# Computational notebook: a nanobody against a Burkholderiaceae nucleotidyltransferase domain

The target is a polymerase nucleotidyl transferase domain-containing protein from Burkholderiaceae.

Target sequence: MRPSEALARHRVEVLRILDAAGVQSVRVFGSVARGEDTEESDLDLWIDAPPGFTLLDLGRLIADLKELLGVPVDIGTGFRTQRIADDVARDAKPLRVWLASMADGEGNAT

Starting nanobody, numbered sequentially like the target: QVQLVESGGGLVQAGGSLRLSCAASGSLGSIYLMGWYRQAPGKERELVAAISSTGTITYYADSVKGRFTISRDNAKNTVYLQMNSLKPEDTAVYYCAAFLFSTKEEYWGQGTQVTVSS

The predicted pose of the binder on its target:
């Protein structure tokens, strides 16, 4: 199952997990945000870390999402390369906006 | 079950560099994240950097962005913190930590002292 399909299928519980973790600013980026993901793709999320955010908080969030979605999940707040920074700036969409567009897009023809 | 051993700390002049290492041993198959905390005297412990088992860098503190780089060597089960352009404010005990998927708990090393002199 592609990460985009898993994310859309489990949208209600994904949002519950993120809310329970206290993470308000969540964006999707990378291949999922571009509509180019495959069954080998990760789900790439970008968050703003709240004050006092710990490795435990991050690990539990990633683990819970991975278990729910059955796909690899990467959560980032920093840049390893300029390419990753450019991808986030270009692609990143608020998760709630992305989820709403997936629900609307299936039924709408131009 | 998981043991974390830090090394590479020491005394260094401001503007200098250090490389910390953290070797993991024991029941390693469930380690999902590794990272570094630091605690300066009289301050709370803070997360500095984190990296996933796939090599994704998942966190840097704002105070270290552009100066510190986290990396890992999966063959050695070792995580590194390359610390460049060191400042006296970076003086702290640095702790390696790991998050295990199987337990959903955090595990800690004993720490290594980094002292940056002006």
């Amino acid at each position: 199952m592609r990460p985009s399909e898993a994310l859309a299928r489990h949208r209600v519980e994904v949002l519950r997990i993120l809310d329970a973790a206290g993470v308000q600013s969540v964006r999707v980026f990378g291949s999922v945000a571009r509509g180019e993901d495959t069954e080998e793709s990760d789900l790439d999320l970008w968050i703003d870390a709240p004050p006092g955010f710990t490795l435990l908080d991050l690990g539990r969030l990633i683990a819970d999402l991975k278990e729910l979605l059955g796909v690899p999940v990467d959560i980032g707040t920093g840049f390893r390369t300029q390419r990753i920074a450019d991808d986030v700036a270009r692609d990143a969409k608020p998760l709630r906006v992305w989820l709403a567009s997936m629900a609307d897009g299936e039924g709408n023809a131009t | 079950q998981v043991q974390l051993v830090e090394s590479g700390g020491g005394l260094v002049q401001a503007g200098g560099s250090l490389r910390l290492s953290c070797a993991a041993s024991g029941s390693l198959g469930s380690i999902y994240l590794m990272g570094w905390y630091r605690q300066a005297p009289g301050k709370e412990r803070e997360l500095v950097a984190a990296i996933s088992s796939t090599g994704t860098i998942t966190y840097y503190a704002d105070s270290v962005k552009g100066r510190f780089t986290i990396s890992r060597d999966n063959a050695k089960n070792t995580v590194y913190l390359q610390m460049n352009s060191l400042k006296p404010e970076d003086t702290a005990v640095y702790y390696c930590a790991a998050f295990l998927f199987s337990t959903k708990e955090e595990y800690w090393g004993q720490g290594t002292q980094v002292t940056v002199s002006s």

Every structure and every binding outcome described here is computed; none has been measured.

## Round 1: I31D/F99Y

Two mutations enter the starting nanobody. I31, in CDR1, has no steady contact with the target. F99, in CDR3, packs against L55, L56, G59 and R60 on a target helix.

The double mutant outperforms the start in silico and becomes the current lead. D31 forms a salt bridge with the target's K66, a natural match of opposite charges. Y99 keeps its packing on L55, L56 and G59, while binder K104 loses its polar contacts with R60, D64 and E67. The two mutations arrive together, so neither can claim the gain.

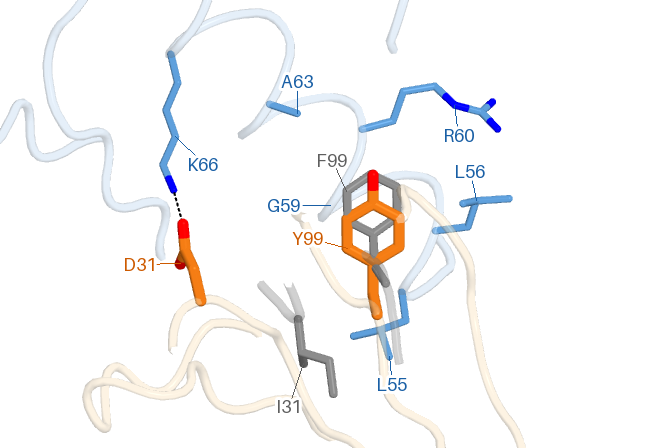
Close-up of I31D/F99Y, old side chains gray, new ones orange, and target residues blue, including L55, L56, G59 and K66. Dashes in these pictures mark polar contacts in a single prediction; only those that persist from model to model count as bonds in the text.

## Round 2: I57P

I57 sits in CDR2, where its side chain packs on F79, in a target strand.

With proline there, the design underperforms the current lead in silico, and I57 stays. P57 gains a backbone H-bond to the target's R80 but no longer packs on F79, and the neighboring Y59 loses its contact with the target's A49. The likely cost is the lost nonpolar packing.

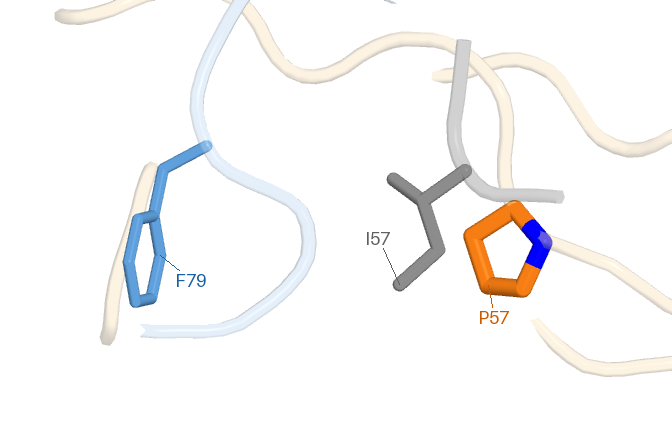
Close-up of I57P, with target residue F79.

## Round 3: I57W/A98G

The same CDR2 position changes again, from the F79-packing isoleucine to tryptophan. Alongside it, A98 in CDR3, which only grazes the target's L55, becomes glycine.

The pair underperforms by a wide margin in silico, so the current lead is unchanged. Yet W57 touches more of the target than I57 did, packing on I75, G76 and F79. Y59 again loses A49, but the contacts don't explain so large a drop, nor do they separate the two mutations.

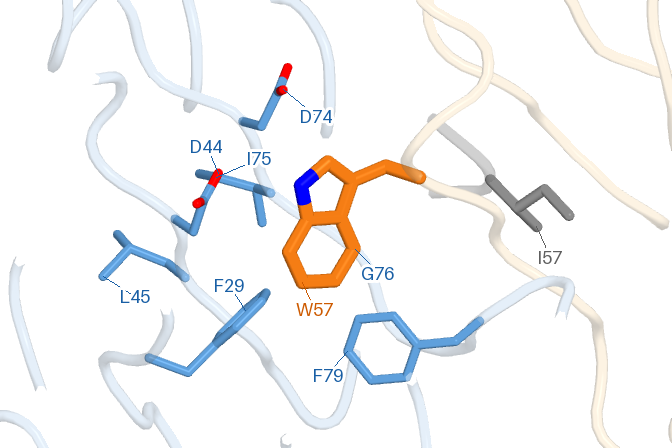
Close-up of I57W, with target residues including D74, I75, G76 and F79.

## Round 4: L33Y/Y99V

L33, in CDR1, packs on L55, L58 and I62, a nonpolar patch on the target's helices. Y99 covers L55, L56 and G59 close by. Here the first becomes tyrosine and the second valine.

In silico the double mutant falls far short of the current lead, which stays in place. The model settles on no reliable binding pose, so there are no new contacts to read. Valine is much smaller than tyrosine and may leave the helix poorly covered, but the blame could equally lie with Y33.

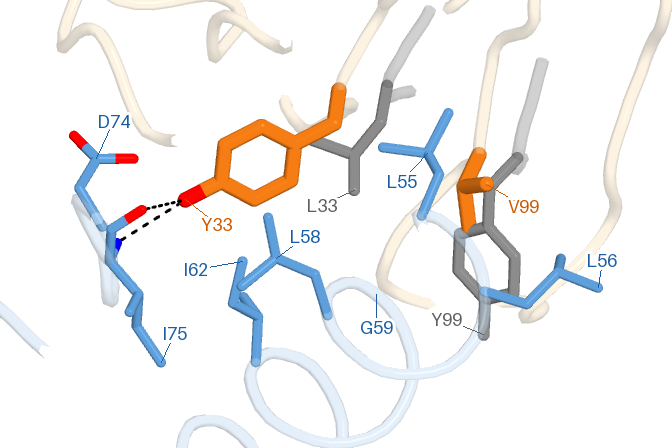
Close-up of L33Y/Y99V, with target residues including L55, L56, L58, G59 and I62.

## Round 5: F101H/E106L

Both mutations fall in CDR3. F101 packs on the target's G59, I62 and A63, while E106 makes only marginal contact with L55 and L56.

This variant underperforms heavily in silico and is set aside. Once more the predicted pose is unreliable. Histidine is more polar than phenylalanine, which may suit the nonpolar I62 and A63 less well, though L106 can't be ruled out as the cause.

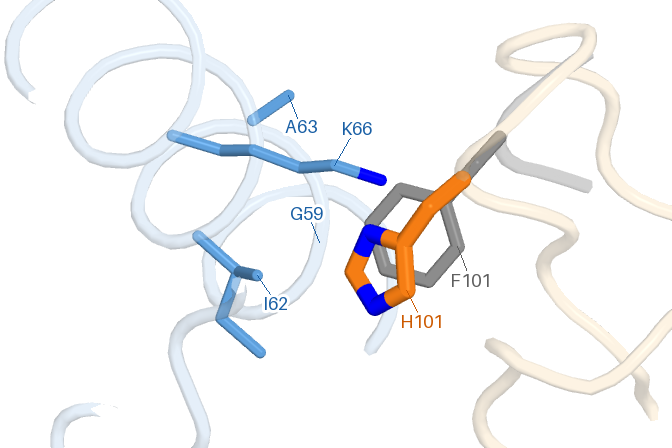
Close-up of F101H, with target residues G59, I62, A63 and K66.

## Round 6: I57M/E105R

Position 57 now goes from isoleucine, packed on F79, to methionine. In CDR3, E105, which has no steady target contact, becomes arginine.

The pair outperforms the current lead in silico and replaces it. M57 reaches F29, W46, D74, I75, G76 and F79, and its backbone H-bonds to D74. A long, flexible, nonpolar side chain plausibly suits this broad surface. R105 still touches nothing steadily, but since the mutations come together, its share is unknown.

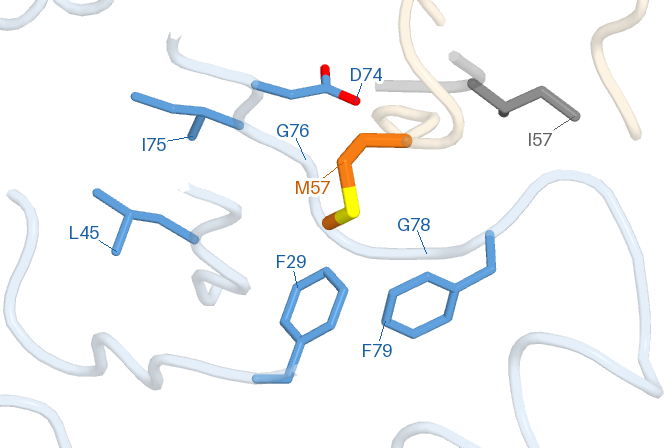
Close-up of I57M, with target residues including F29, D74, I75, G76 and F79.

## Round 7: Y99G/F101L

Two CDR3 aromatics are replaced at once: Y99, which packs on L55, L56 and G59, by glycine, and F101, which packs on G59, I62 and A63, by leucine.

The result is a large loss in silico, and the lead keeps both aromatics. G99 scarcely meets L55 and L56, L101 holds only G59, and the whole pose shifts. D31 loses its salt bridge with K66, and binder K104 ends up near the like-charged R60. Losing aromatic bulk is the probable cause, though it can't be assigned to one position.

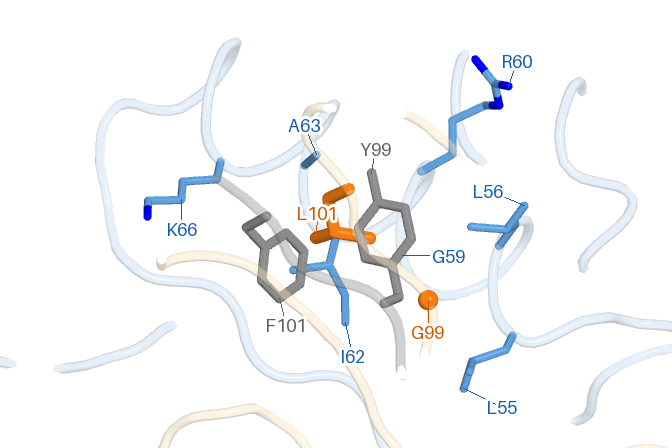
Close-up of Y99G/F101L, with target residues including L55, L56, G59, I62 and A63.

## Round 8: L33I/A97P

L33, still packed on L55, L58 and I62, changes to its isomer isoleucine. A97, at the base of CDR3 and only just touching L55, changes to proline.

By a wide margin, the double mutant underperforms in silico, and the current lead remains. No dependable pose emerges. Proline restricts the backbone and may disturb the loop, but the altered shape of I33 could matter too.

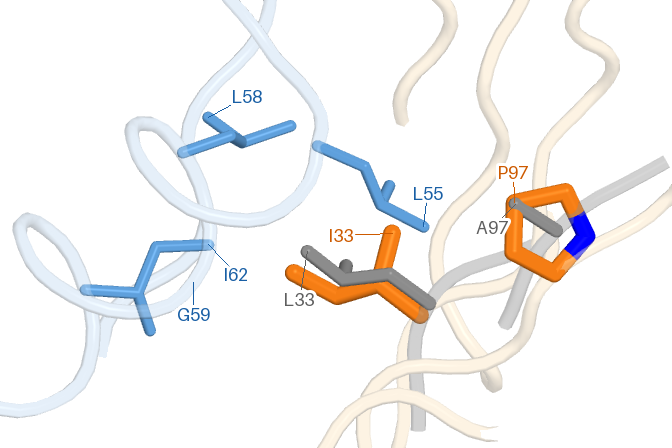
Close-up of L33I/A97P, with target residues L55, L58, G59 and I62.

## Round 9: K104E

K104 is a CDR3 lysine that, in the current lead, makes only slight contact with the target's L56. Glutamate reverses its charge.

The variant performs on a par with the lead in silico and is not carried forward. E104 has the same slight contact with L56. With no firm partner before or after, the charge probably has little to act on.

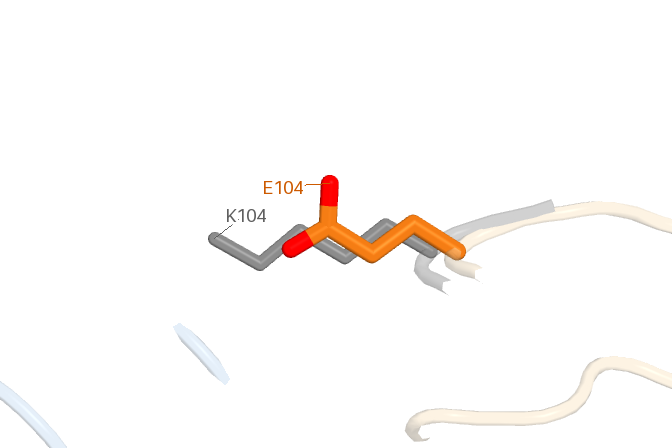
Close-up of K104E, with no target residue near enough to be drawn.

## Round 10: S52D

S52, in CDR2, contributes a backbone H-bond to R80, in a target loop. The mutation puts an acidic side chain there.

S52D underperforms the current lead in silico, so serine stays. D52 sits near the target's D74, also negative, and the backbone H-bonds from T56 and M57 to D74 disappear. Repulsion between like charges is the likely reason.

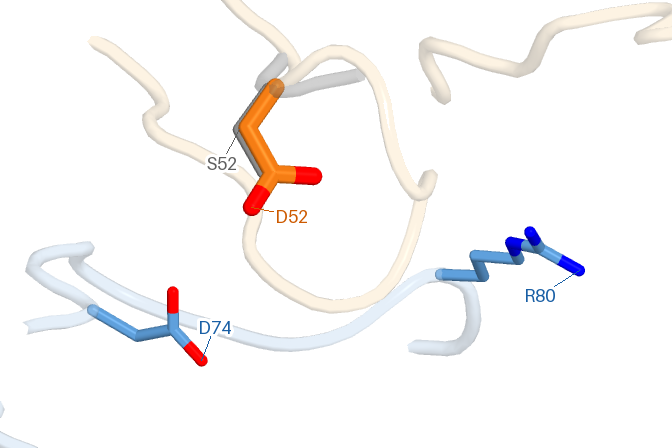
Close-up of S52D, with target residues D74 and R80.

## Round 11: S52V

The same serine, with its backbone H-bond to R80, now gives way to valine, nonpolar and uncharged.

This version also underperforms in silico, and S52 is kept. V52 has only faint contact with I62 and R80, and the H-bond is gone. A small nonpolar side chain seems to offer too little here to make up for that loss.

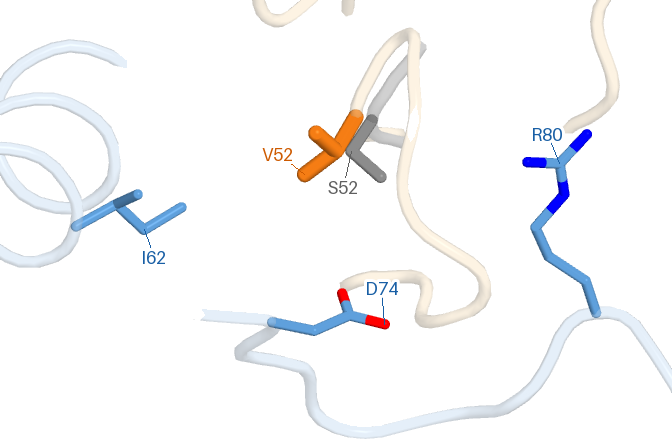
Close-up of S52V, with target residues I62, D74 and R80.

## Round 12: A97M

A97 returns alone, still just touching L55, and this time takes on the much longer methionine.

The mutant underperforms by a wide margin in silico; alanine remains in the lead. M97 does pack on L55, but the pose shifts. L33 loses I62, and framework residues Y37 and L47 lose the target's T54. The extra bulk probably pushes neighboring contacts out of place.

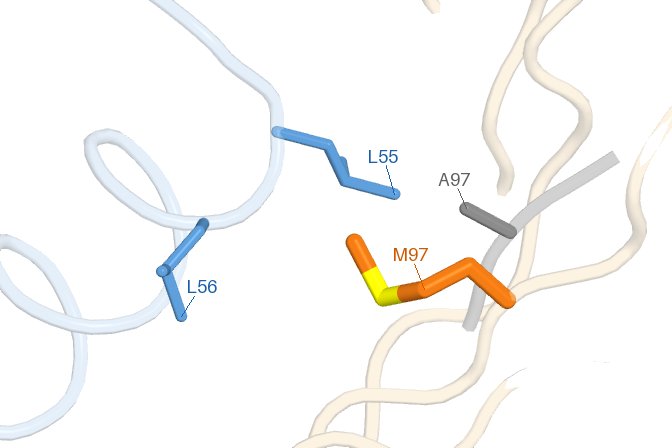
Close-up of A97M, with target residues L55 and L56.

## Round 13: T58V

T58, in CDR2, pairs backbone to backbone with T77 and G78 of a target strand. Its side chain H-bonds to the backbone of G78 and F79 and packs on R80. Valine has a similar size but no hydroxyl.

T58V outperforms the current lead in silico and takes its place. The backbone pairing survives, and V58 packs on G78, F79 and R80. Here, nonpolar packing appears to be worth more than the side chain's H-bonds.

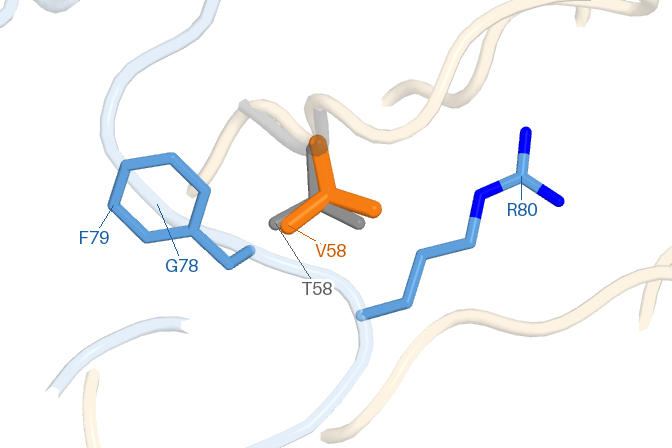
Close-up of T58V, with target residues G78, F79 and R80.

## Round 14: Y99T

Y99, packed on L55, L56 and G59, is tested by itself, with threonine in its place.

Far behind the lead in silico, the mutant is dropped. T99 holds only L55. Binder K104 picks up a salt bridge with the target's D64, which evidently doesn't compensate. Threonine is small and not aromatic, so it likely covers too little of the helix.

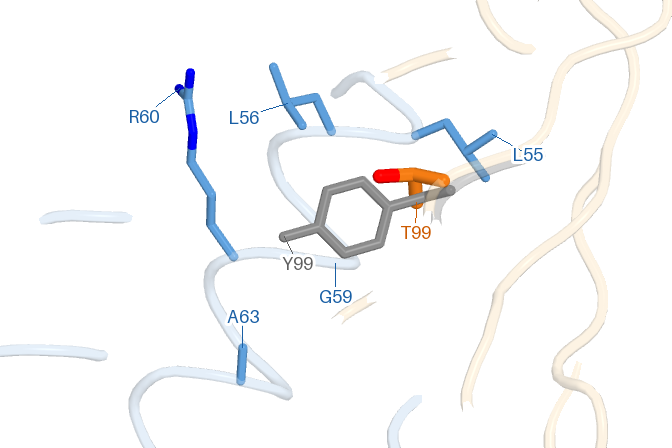
Close-up of Y99T, with target residues including L55, L56, G59 and R60.

## Round 15: Y59G/A98L

Y59, in CDR2, packs on the target's A49 and T77; glycine removes its side chain. A98, near L55 but hardly in contact, becomes leucine.

The pair underperforms by a wide margin in silico and goes no further. G59 has only weak contact with T77 and G78, L98 gains nothing, and binder residues I51 and S52 lose their contacts with R80. The missing tyrosine is a plausible cause, but L98 may contribute.

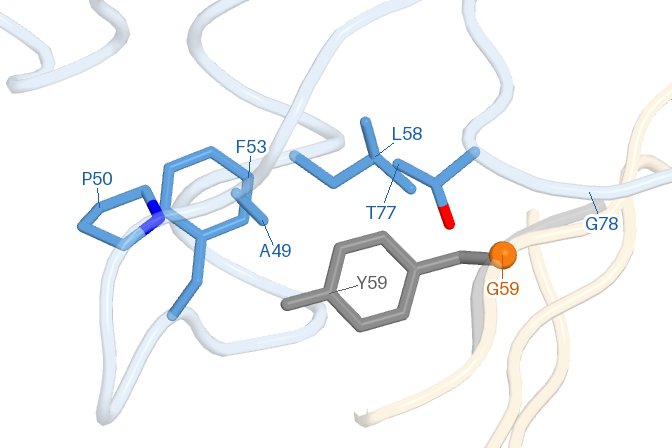
Close-up of Y59G, with target residues including A49, F53, L58, T77 and G78.

## Round 16: S52R

Position 52 changes once more, from serine, with its backbone H-bond to R80, to arginine.

S52R outperforms the current lead in silico and becomes the new one. R52 keeps that H-bond, while its side chain forms a salt bridge with D74 and H-bonds to the backbone of V73. Opposite charges offer a simple explanation. D31 loses its salt bridge with K66, yet the design still comes out ahead.

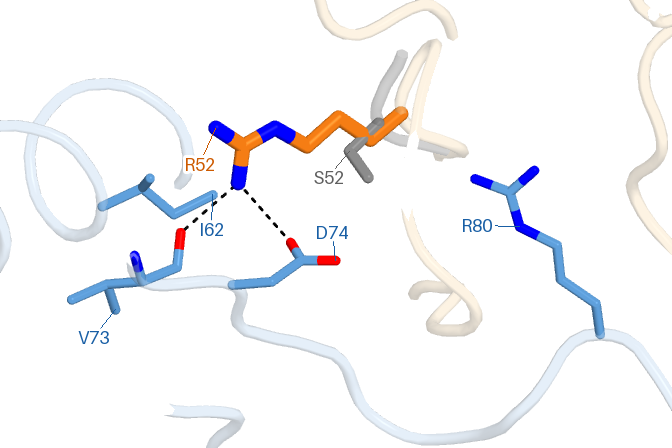
Close-up of S52R, with target residues I62, V73, D74 and R80.

## Round 17: T56D/M57L

Two CDR2 neighbors change. T56 pairs with R80 through its backbone and packs on I84; M57 spreads over F29, L45, W46, D74, I75, G76 and F79.

In silico the double mutant roughly matches the current lead, which is retained. D56 repeats the contacts of T56. L57 gives up L45 and W46, gains D44 and keeps the rest. Leucine is also nonpolar and flexible, which may be why so much of the packing persists.

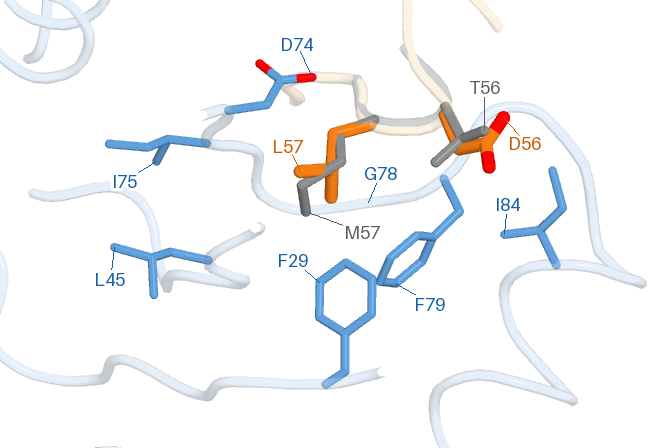
Close-up of T56D/M57L, with target residues including F29, D74, I75, F79 and I84.

## The final design

The lead from round 16 is the overall best. It carries I31D, S52R, I57M, T58V, F99Y and E105R, and it outperforms the starting nanobody by a wide margin in silico.

Final nanobody: QVQLVESGGGLVQAGGSLRLSCAASGSLGSDYLMGWYRQAPGKERELVAAIRSTGTMVYYADSVKGRFTISRDNAKNTVYLQMNSLKPEDTAVYYCAAYLFSTKREYWGQGTQVTVSS

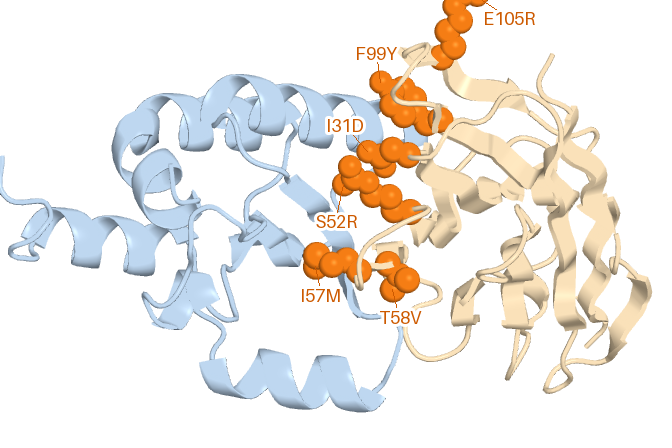
The whole final complex, target pale blue and binder pale orange, with the side chains that differ from the start as orange spheres.

## What this target wants from a binder

The predictions favor a nonpolar, partly aromatic surface against the target's helix around L55, L56, G59 and I62. Position 99 needs a large aromatic: threonine alone costs a great deal. L33 and F101 appear best left alone, though their replacements were only tested in pairs. A97 should stay small, since methionine alone shifts the pose.

Along the strand from V73 to F79, CDR2 does the work. Position 57 favors a flexible nonpolar side chain such as methionine, with leucine a likely substitute; proline is worse, and tryptophan fares badly in a pair. Position 58 favors valine, which packs while the backbone pairing holds. Y59 probably deserves keeping.

Position 52 gives the clearest charge lesson: beside D74, arginine helps, aspartate hurts, and valine is no answer either. By contrast, charge at position 104 hardly matters, and the D31 salt bridge with K66 seems dispensable.